Nanobody mutations against a RelE/ParE family toxin

The starting design was a 126-residue nanobody, modelled with all three CDR loops against a type II toxin-antitoxin RelE/ParE family toxin from Pseudonocardiaceae. All structures and changes in binding described here were computed, and none was checked by experiment.

Target sequence: MRQPIWRYYEAPGGGQTAAREIAKELGGDVRLVAKLAGLQDRITSGETLPRDCTPLGDGLVEARLSVQRNEWRLFYAVREDGLVLLALCFAAKKSQTIPRMIKQARKRLAEWDRRV

Starting nanobody: QVQLQESGGGLVAAGGSLRLSCAASGNINNIIIMGWYRQAPGKERELVASIFLAGAANYADSVKGRFTISRDNAKNTVYLAMASLKPEDTAVYYCAALDLAYLSLANVLGGFFNYWGQGTQVTVSS

Predicted structure:
């Protein structure tokens, strides 16, 4: 009953939505869809595997998944006393550097936190 | 919430064509897949075609080469162009959508979409 729920970052004005970005990155790759679904299920249930996640401080977490030789990162934040998992950024490592993804995730999280 | 509205069903002779439409409205920002299922009398509901937001499409073997799924980004509408229709294509056709918030391994593997239209009848006469 107290399982957290996934929410997806949306910028004020609707110009940047993490859900649209994730959908584009998934691109119809059913194995990638299944891998992301599985990763999110494990995070929600608290049953993460050893290489699934790395905490980055202030509730920000780097989650990893791969299909064959390709790797993706999902950056999310834990908010509302553990009840919300806020998806901030999802990208392929070959398309974007990790520091750049973290910078974007932190910028979005700061904007989210200012709303309260 | 998401509302799905189908249109375009009807009666058509074998070998004919129809085009189904499904307009999505409401809180659609999280929709990642839309598609069409069908259910003939006495049969289980089956996937006909699906399309990801990015445009990749999947088809049931029974309709490959005859049906085409497409989408109009500006209207949040998906279409199913059905050609070379056969009597065995007779069914109620349902529009369906998968919301990213309902992404789970069970839903992906089970083919459960979390939003459904009311269905539109397609009848192909011999």
């Amino acid at each position: 009953m107290r399982q957290p729920i996934w929410r997806y970052y949306e910028a004020p004005g609707g110009g940047q939505t993490a859900a649209r970005e994730i959908a584009k990155e998934l691109g119809g790759d059913v194995r990638l869809v299944a891998k992301l679904a599985g990763l999110q299920d494990r995070i929600t249930s608290g049953e993460t595997l050893p290489r699934d996640c790395t905490p980055l401080g202030d509730g920000l977490v780097e989650a990893r998944l791969s299909v064959q030789r390709n790797e993706w990162r999902l950056f999310y934040a834990v908010r509302e006393d553990g009840l919300v998992l806020l998806a901030l950024c999802f990208a392929a490592k070959k398309s974007q550097t990790i520091p750049r993804m973290i910078k974007q995730a932190r910028k979005r999280l700061a904007e989210w936190d200012r709303r309260v | 919430q998401v509302q799905l509205q189908e249109s375009g069903g009807g009666l058509v002779a074998a070998g004919g064509s129809l085009r189904l439409s499904c307009a999505a409205s409401g809180n659609i920002n999280n929709i990642i897949i839309m598609g069409w299922y069908r259910q003939a009398p006495g049969k289980e509901r089956e996937l006909v075609a699906s399309i990801f937001l990015a445009g990749a499409a999947n088809y049931a073997d029974s309709v490959k080469g005859r049906f085409t799924i497409s989408r109009d980004n500006a209207k949040n509408t998906v279409y199913l162009a059905m050609a070379s229709l056969k009597p065995e294509d007779t069914a109620v056709y349902y529009c369906a959508a998968l919301d990213l918030a309902y992404l789970s391994l069970a839903n992906v593997l089970g083919g459960f979409f979390n939003y459904w239209g009311q269905g539109t009848q397609v009848t192909v006469s011999s």

Numbering is sequential along each chain rather than by an antibody scheme. In CDR1, N30 and I32 lay on the target's helical A19 and A23. In CDR2, F52 met target G28 and V33, and L53 met R20 and A23. CDR3 placed L100 against target Y8, A19 and I22, while L103, L105 and V108 covered the helix carrying V33, A34, L36 and A37. Each round was compared with the reference, the best design up to that point.

Round 1 made A54Y in CDR2, which was predicted to be strongly beneficial. Alanine had only grazed target A23, K24 and G27, whereas tyrosine packed against A23 and K24, plausibly covering the methyl group of one and the aliphatic stem of the other. Elsewhere, binder N29 gained a hydrogen bond to target E10 and the L100 backbone gained one to Q40, while I32 eased off A23. This design became the reference.

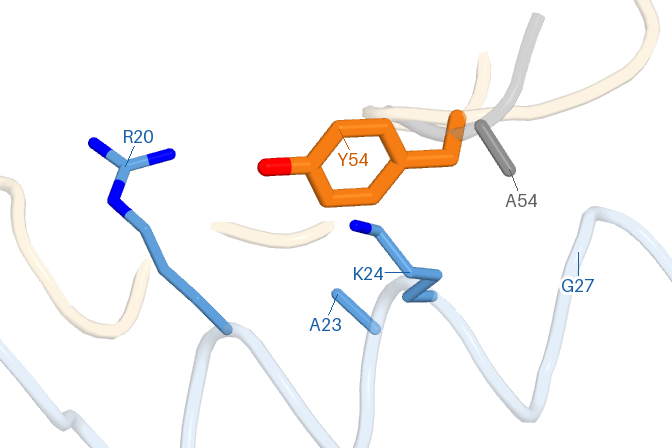
A54Y beside target R20, A23, K24 and G27, with the old side chain gray, the new one orange and target residues blue. Here and below, any dashes link polar atoms that lie close in one sampled model; the text follows the consensus of the predictions, so the two can differ.

Round 2 tried Y54H and was predicted to destabilize the complex greatly. No reliable binding geometry emerged. Histidine is smaller and more polar than tyrosine, so it may have been a poorer cover for target A23 and K24. Y54 stayed.

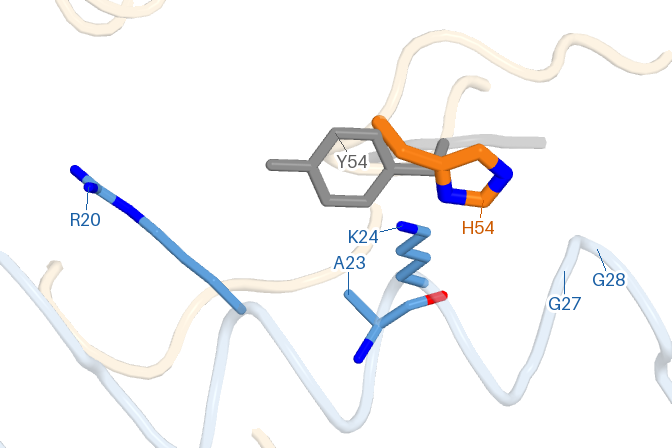
Y54H with target R20, A23, K24, G27 and G28.

Round 3 paired L100Y with A101I in CDR3, a combination predicted to be highly deleterious. Leucine had rested on target Y8, A19 and I22, and alanine on W6. The variant could not be placed with confidence. Both replacements added bulk, so crowding was possible, but neither could be blamed individually.

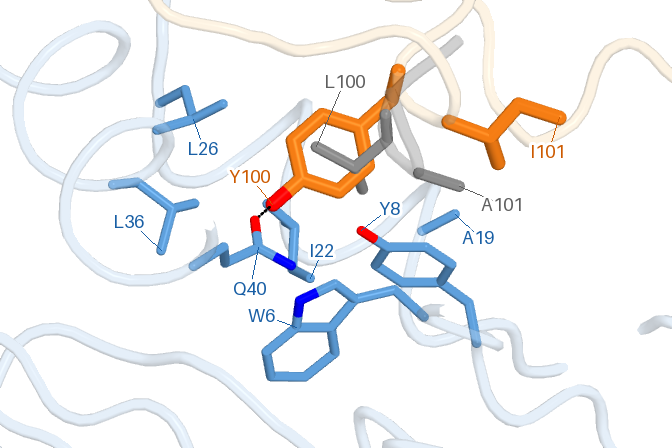
L100Y and A101I among target W6, Y8, A19, I22, L26, L36 and Q40.

In round 4, L100S alone was predicted to be severely destabilizing, again leaving no trustworthy model of the complex. Serine has the backbone groups that had bonded to target Y8 and Q40, but cannot reproduce leucine's nonpolar contact with Y8, A19 and I22. That packing was probably important, and L100 was kept.

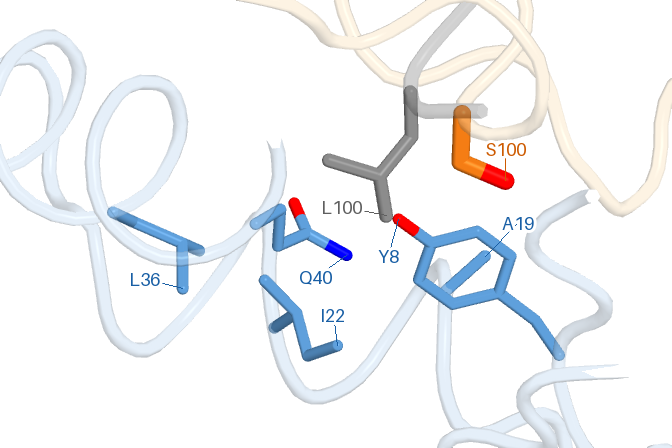
L100S near target Y8, A19, I22, L36 and Q40.

Round 5 combined I32V in CDR1 with Y54A, and the predicted effect was strongly deleterious. Isoleucine had only brushed target A23 and L26, while tyrosine had covered A23 and K24. With both shortened, the placement of the binder was uncertain. Lost coverage around target A23 was a possible cause, and the pair was dropped.

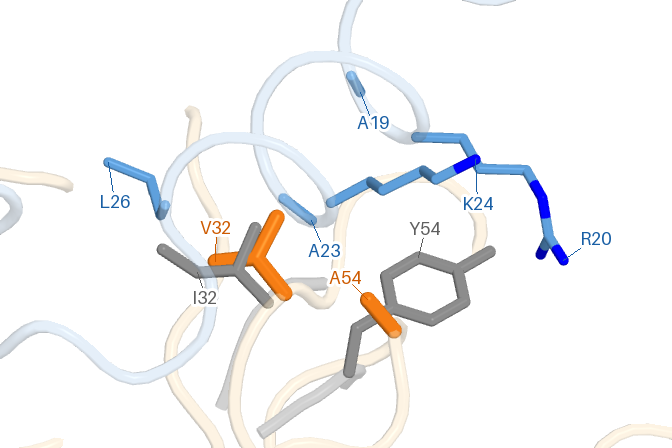
Y54A and I32V with target A19, R20, A23, K24 and L26.

Round 6 introduced F52W in CDR2 and L103H in CDR3, together predicted to stabilize the complex substantially. Tryptophan kept phenylalanine's contacts with target G28 and V33 and added A23 and L26, as might be expected of a broader ring on a nonpolar patch. Position 103 gave up packing on target L36 and A37 and a backbone hydrogen bond to Q40, and bonded through its backbone to Y8 instead.

The binder also shifted. Its N29 backbone bonded to target T17, and N30 packed on A19 and took over the E10 hydrogen bond from N29. Binder L100 lost its bond to Y8 and its contact with I22. This round could not divide the credit between the mutations, and both joined Y54 in the new reference.

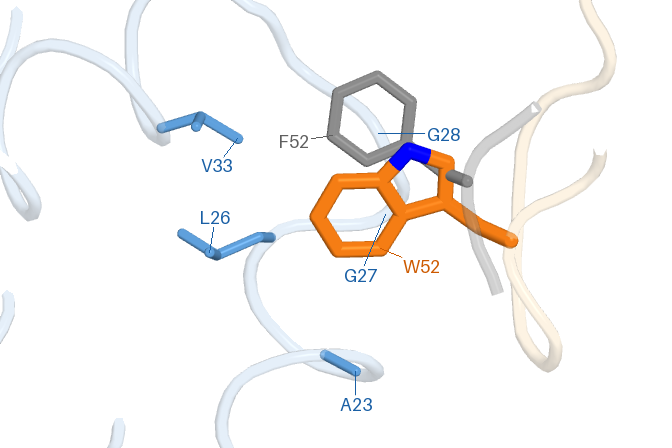
F52W against target A23, L26, G27, G28 and V33.

Round 7, I32V with H103L, was predicted to be markedly deleterious. Isoleucine had by now settled on target A19 and A23, and valine held only A23. Leucine at 103 exchanged the Y8 backbone bond for contact with target V33, and the binder moved. Binder N29 regained E10 and L100 regained I22, but three contacts from round 6 disappeared: N29 with target T17, N30 with E10, and W52 with A23. The reference stood.

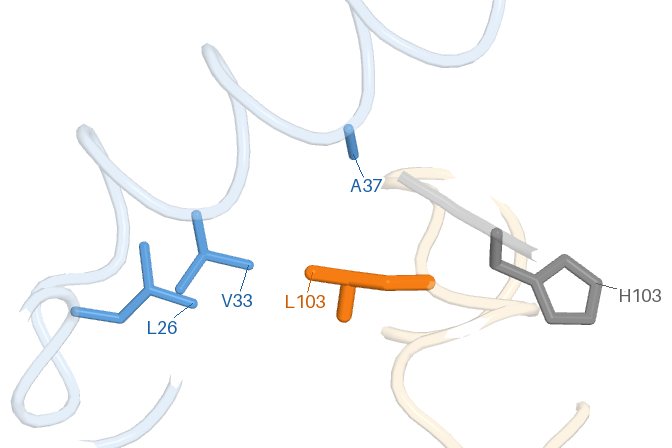
H103L near target L26, V33 and A37, with the old binder overlaid on the new pose.

Round 8 coupled H103L with S104R and was predicted to destabilize the complex considerably. Leucine lay on target A37 without the Y8 bond. Serine had packed against target Q40, while arginine scarcely reached A37 and D41 and formed no salt bridge with the aspartate. Binder L100 and L105 recovered earlier contacts as the binder moved, but the same three contacts were lost.

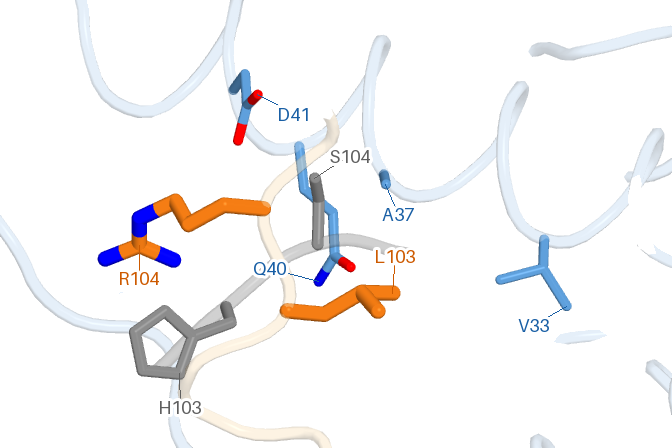
H103L and S104R by target V33, A37, Q40 and D41, with the old binder overlaid on the new pose.

For round 9, A101S with H103L, the prediction was a large destabilization. Position 101 was marginal before and after, with alanine skimming target Y8 and serine skimming W6 and Y8. Leucine at 103 left Y8 for target L36 and A37, the binder shifted, and those three contacts vanished again. The repetition pointed to the shared H103L, although it had so far always had a partner.

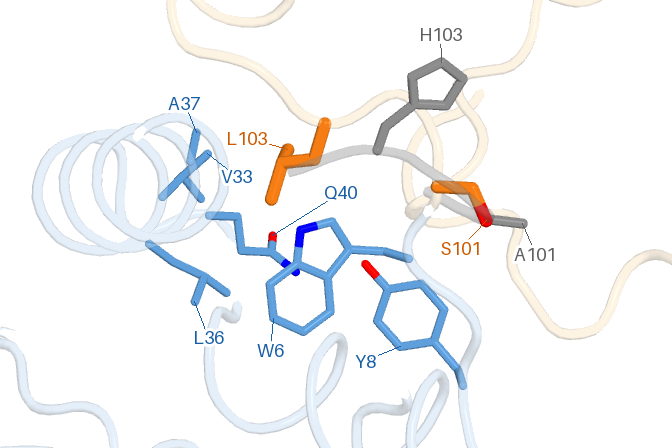
H103L and A101S among target W6, Y8, V33, L36, A37 and Q40, with the old binder overlaid on the new pose.

Round 10 placed G55Y in CDR2 and was predicted to be strongly deleterious. Glycine had lightly touched target G27, and tyrosine found no lasting partner. Two CDR3 contacts of the reference also went: the backbone-to-backbone hydrogen bond from Y102 to target W6, and the packing of L109 on A37. The loop may have needed glycine's conformational freedom, though the local contacts did not explain these distant losses.

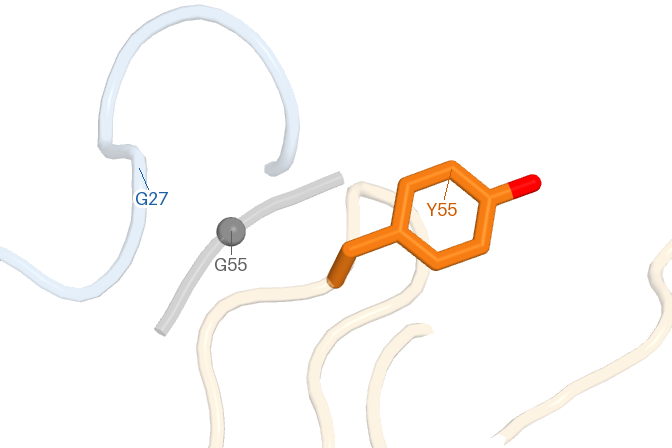
G55Y beside target G27.

Round 11 joined I32V to L100F, with a strongly destabilizing predicted result. Valine preserved the contacts with target A19 and A23, while phenylalanine kept Y8 but lost A19. Binder N29, Y102 and V108 lost their links to target T17, W6 and V33, respectively. A rigid ring may have fitted position 100 less well than leucine, but the valine could also have contributed.

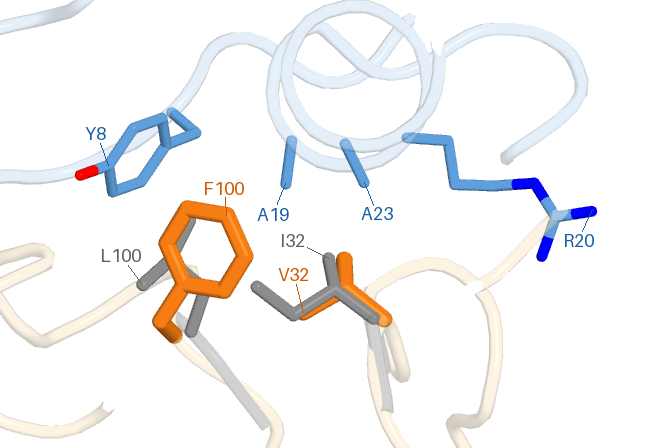
I32V and L100F with target Y8, A19, R20 and A23.

Round 12 tested Y54A by itself, and it was predicted to be highly deleterious. Tyrosine's packing on target K24 gave way to a faint touch on G27. Binder N29 gained a bond to target E10, but Y102 lost W6 and L109 lost A37. In agreement with round 1, the ring appeared to matter, perhaps by steadying the whole binder.

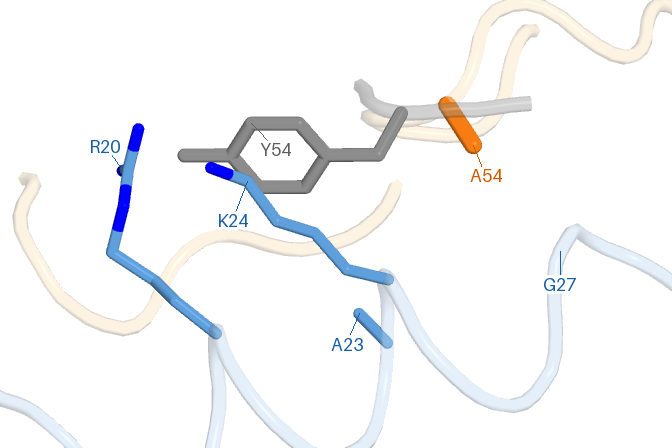
Y54A near target R20, A23, K24 and G27.

Round 13 changed CDR1 with N29E, which was predicted to be deleterious, though less so than the preceding mutation. Glutamate kept the packing on target G14 and T17 and the backbone bond to T17, but lost the hydrogen bonds to the G14 backbone and to R20. Binder N30 added packing on E10. Unlike asparagine, a charged glutamate side chain cannot donate a hydrogen bond, which could explain the loss at G14. N29 was retained.

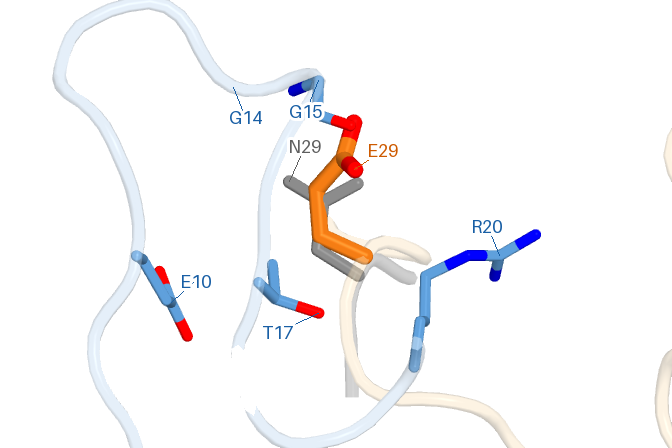
N29E with target E10, G14, G15, T17 and R20.

In round 14, I32L and A56G were together predicted to destabilize the complex greatly. Leucine still met target A19 and A23, but glycine lost the backbone-to-backbone hydrogen bond that alanine had made with target G27. Binder N29, L100 and L109 lost their links to target T17, A19 and A37, respectively. A looser CDR2 or the different branching at 32 could have been responsible.

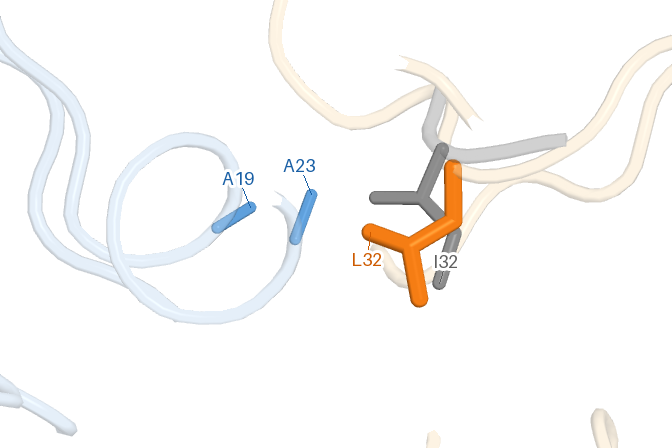
I32L against target A19 and A23.

Round 15 made F112L in CDR3 and was predicted to be deleterious. Neither residue touched the target consistently, so the contacts offered no explanation. Phenylalanine may have supported the loop from within the nanobody, and it was kept.

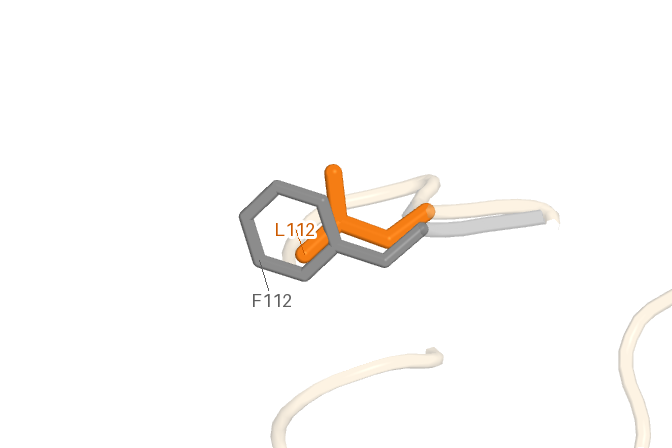
F112L, with no target residue close enough to be drawn.

Round 16 made H103L alone, which was predicted to be strongly destabilizing. Leucine packed on target V33, L36 and A37, and binder L100 regained I22. However, the Y8 bond at 103 was lost, the binder shifted, and the contacts of N29, N30 and W52 with target T17, E10 and A23 disappeared once more. H103L was therefore enough to produce the pattern of rounds 7 to 9. Since the Y8 bond used the backbone, histidine probably acted by favoring a loop placement, whereas leucine drew the loop toward the nonpolar helix.

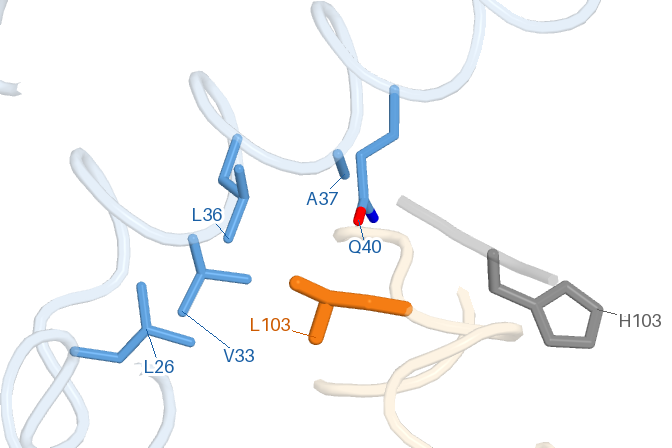
H103L by target L26, V33, L36, A37 and Q40, with the old binder overlaid on the new pose.

Round 17 tried Y102R in CDR3, and the predicted effect was deleterious. The backbone pairing with target W6 survived, but tyrosine's packing on R7 was replaced by two positive charges close together. Repulsion and lost packing were both plausible costs, and Y102 stayed.

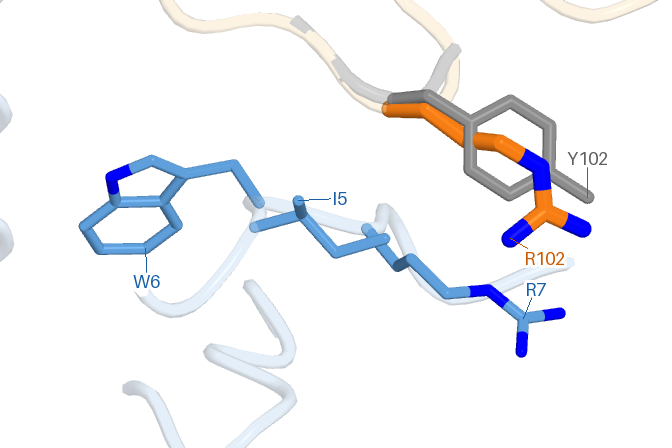
Y102R along target I5, W6 and R7.

The best design overall was the round 6 reference, carrying F52W, A54Y and L103H. It was predicted to bind far better than the start, with a confidently modelled interface.

Final nanobody: QVQLQESGGGLVAAGGSLRLSCAASGNINNIIIMGWYRQAPGKERELVASIWLYGAANYADSVKGRFTISRDNAKNTVYLAMASLKPEDTAVYYCAALDLAYHSLANVLGGFFNYWGQGTQVTVSS

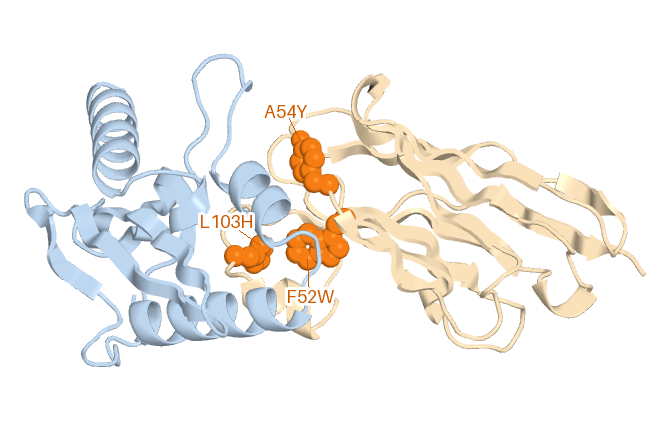
The final complex, with the target pale blue, the binder pale orange and side chains that differ from the start as orange spheres.

The predictions favored broad aromatic side chains in CDR2: Y54 on target K24, and W52 across A23, L26, G28 and V33, although the tryptophan was introduced only as part of a pair. They also favored glycine at 55, beside the A56 backbone bond to target G27. In CDR1, the preferred design used neutral amides at 29 and 30 to bond with the target loop around E10, G14 and T17, and isoleucine at 32 to cover A19 and A23. Alternatives at 32 were never tested alone.

In CDR3, the predictions favored a medium-sized aliphatic residue, L100, on target Y8 and A19, with Y102 and H103 bonding through their backbones to the strand at W6 and Y8. The nonpolar L105, V108 and L109, which were never varied, covered the target helix around V33 and A37. The changes predicted to weaken binding, and so best avoided, included smaller residues at 54, serine at 100, leucine at 103 or 112, bulk at 55, a negative charge at 29 and a positive charge facing target R7.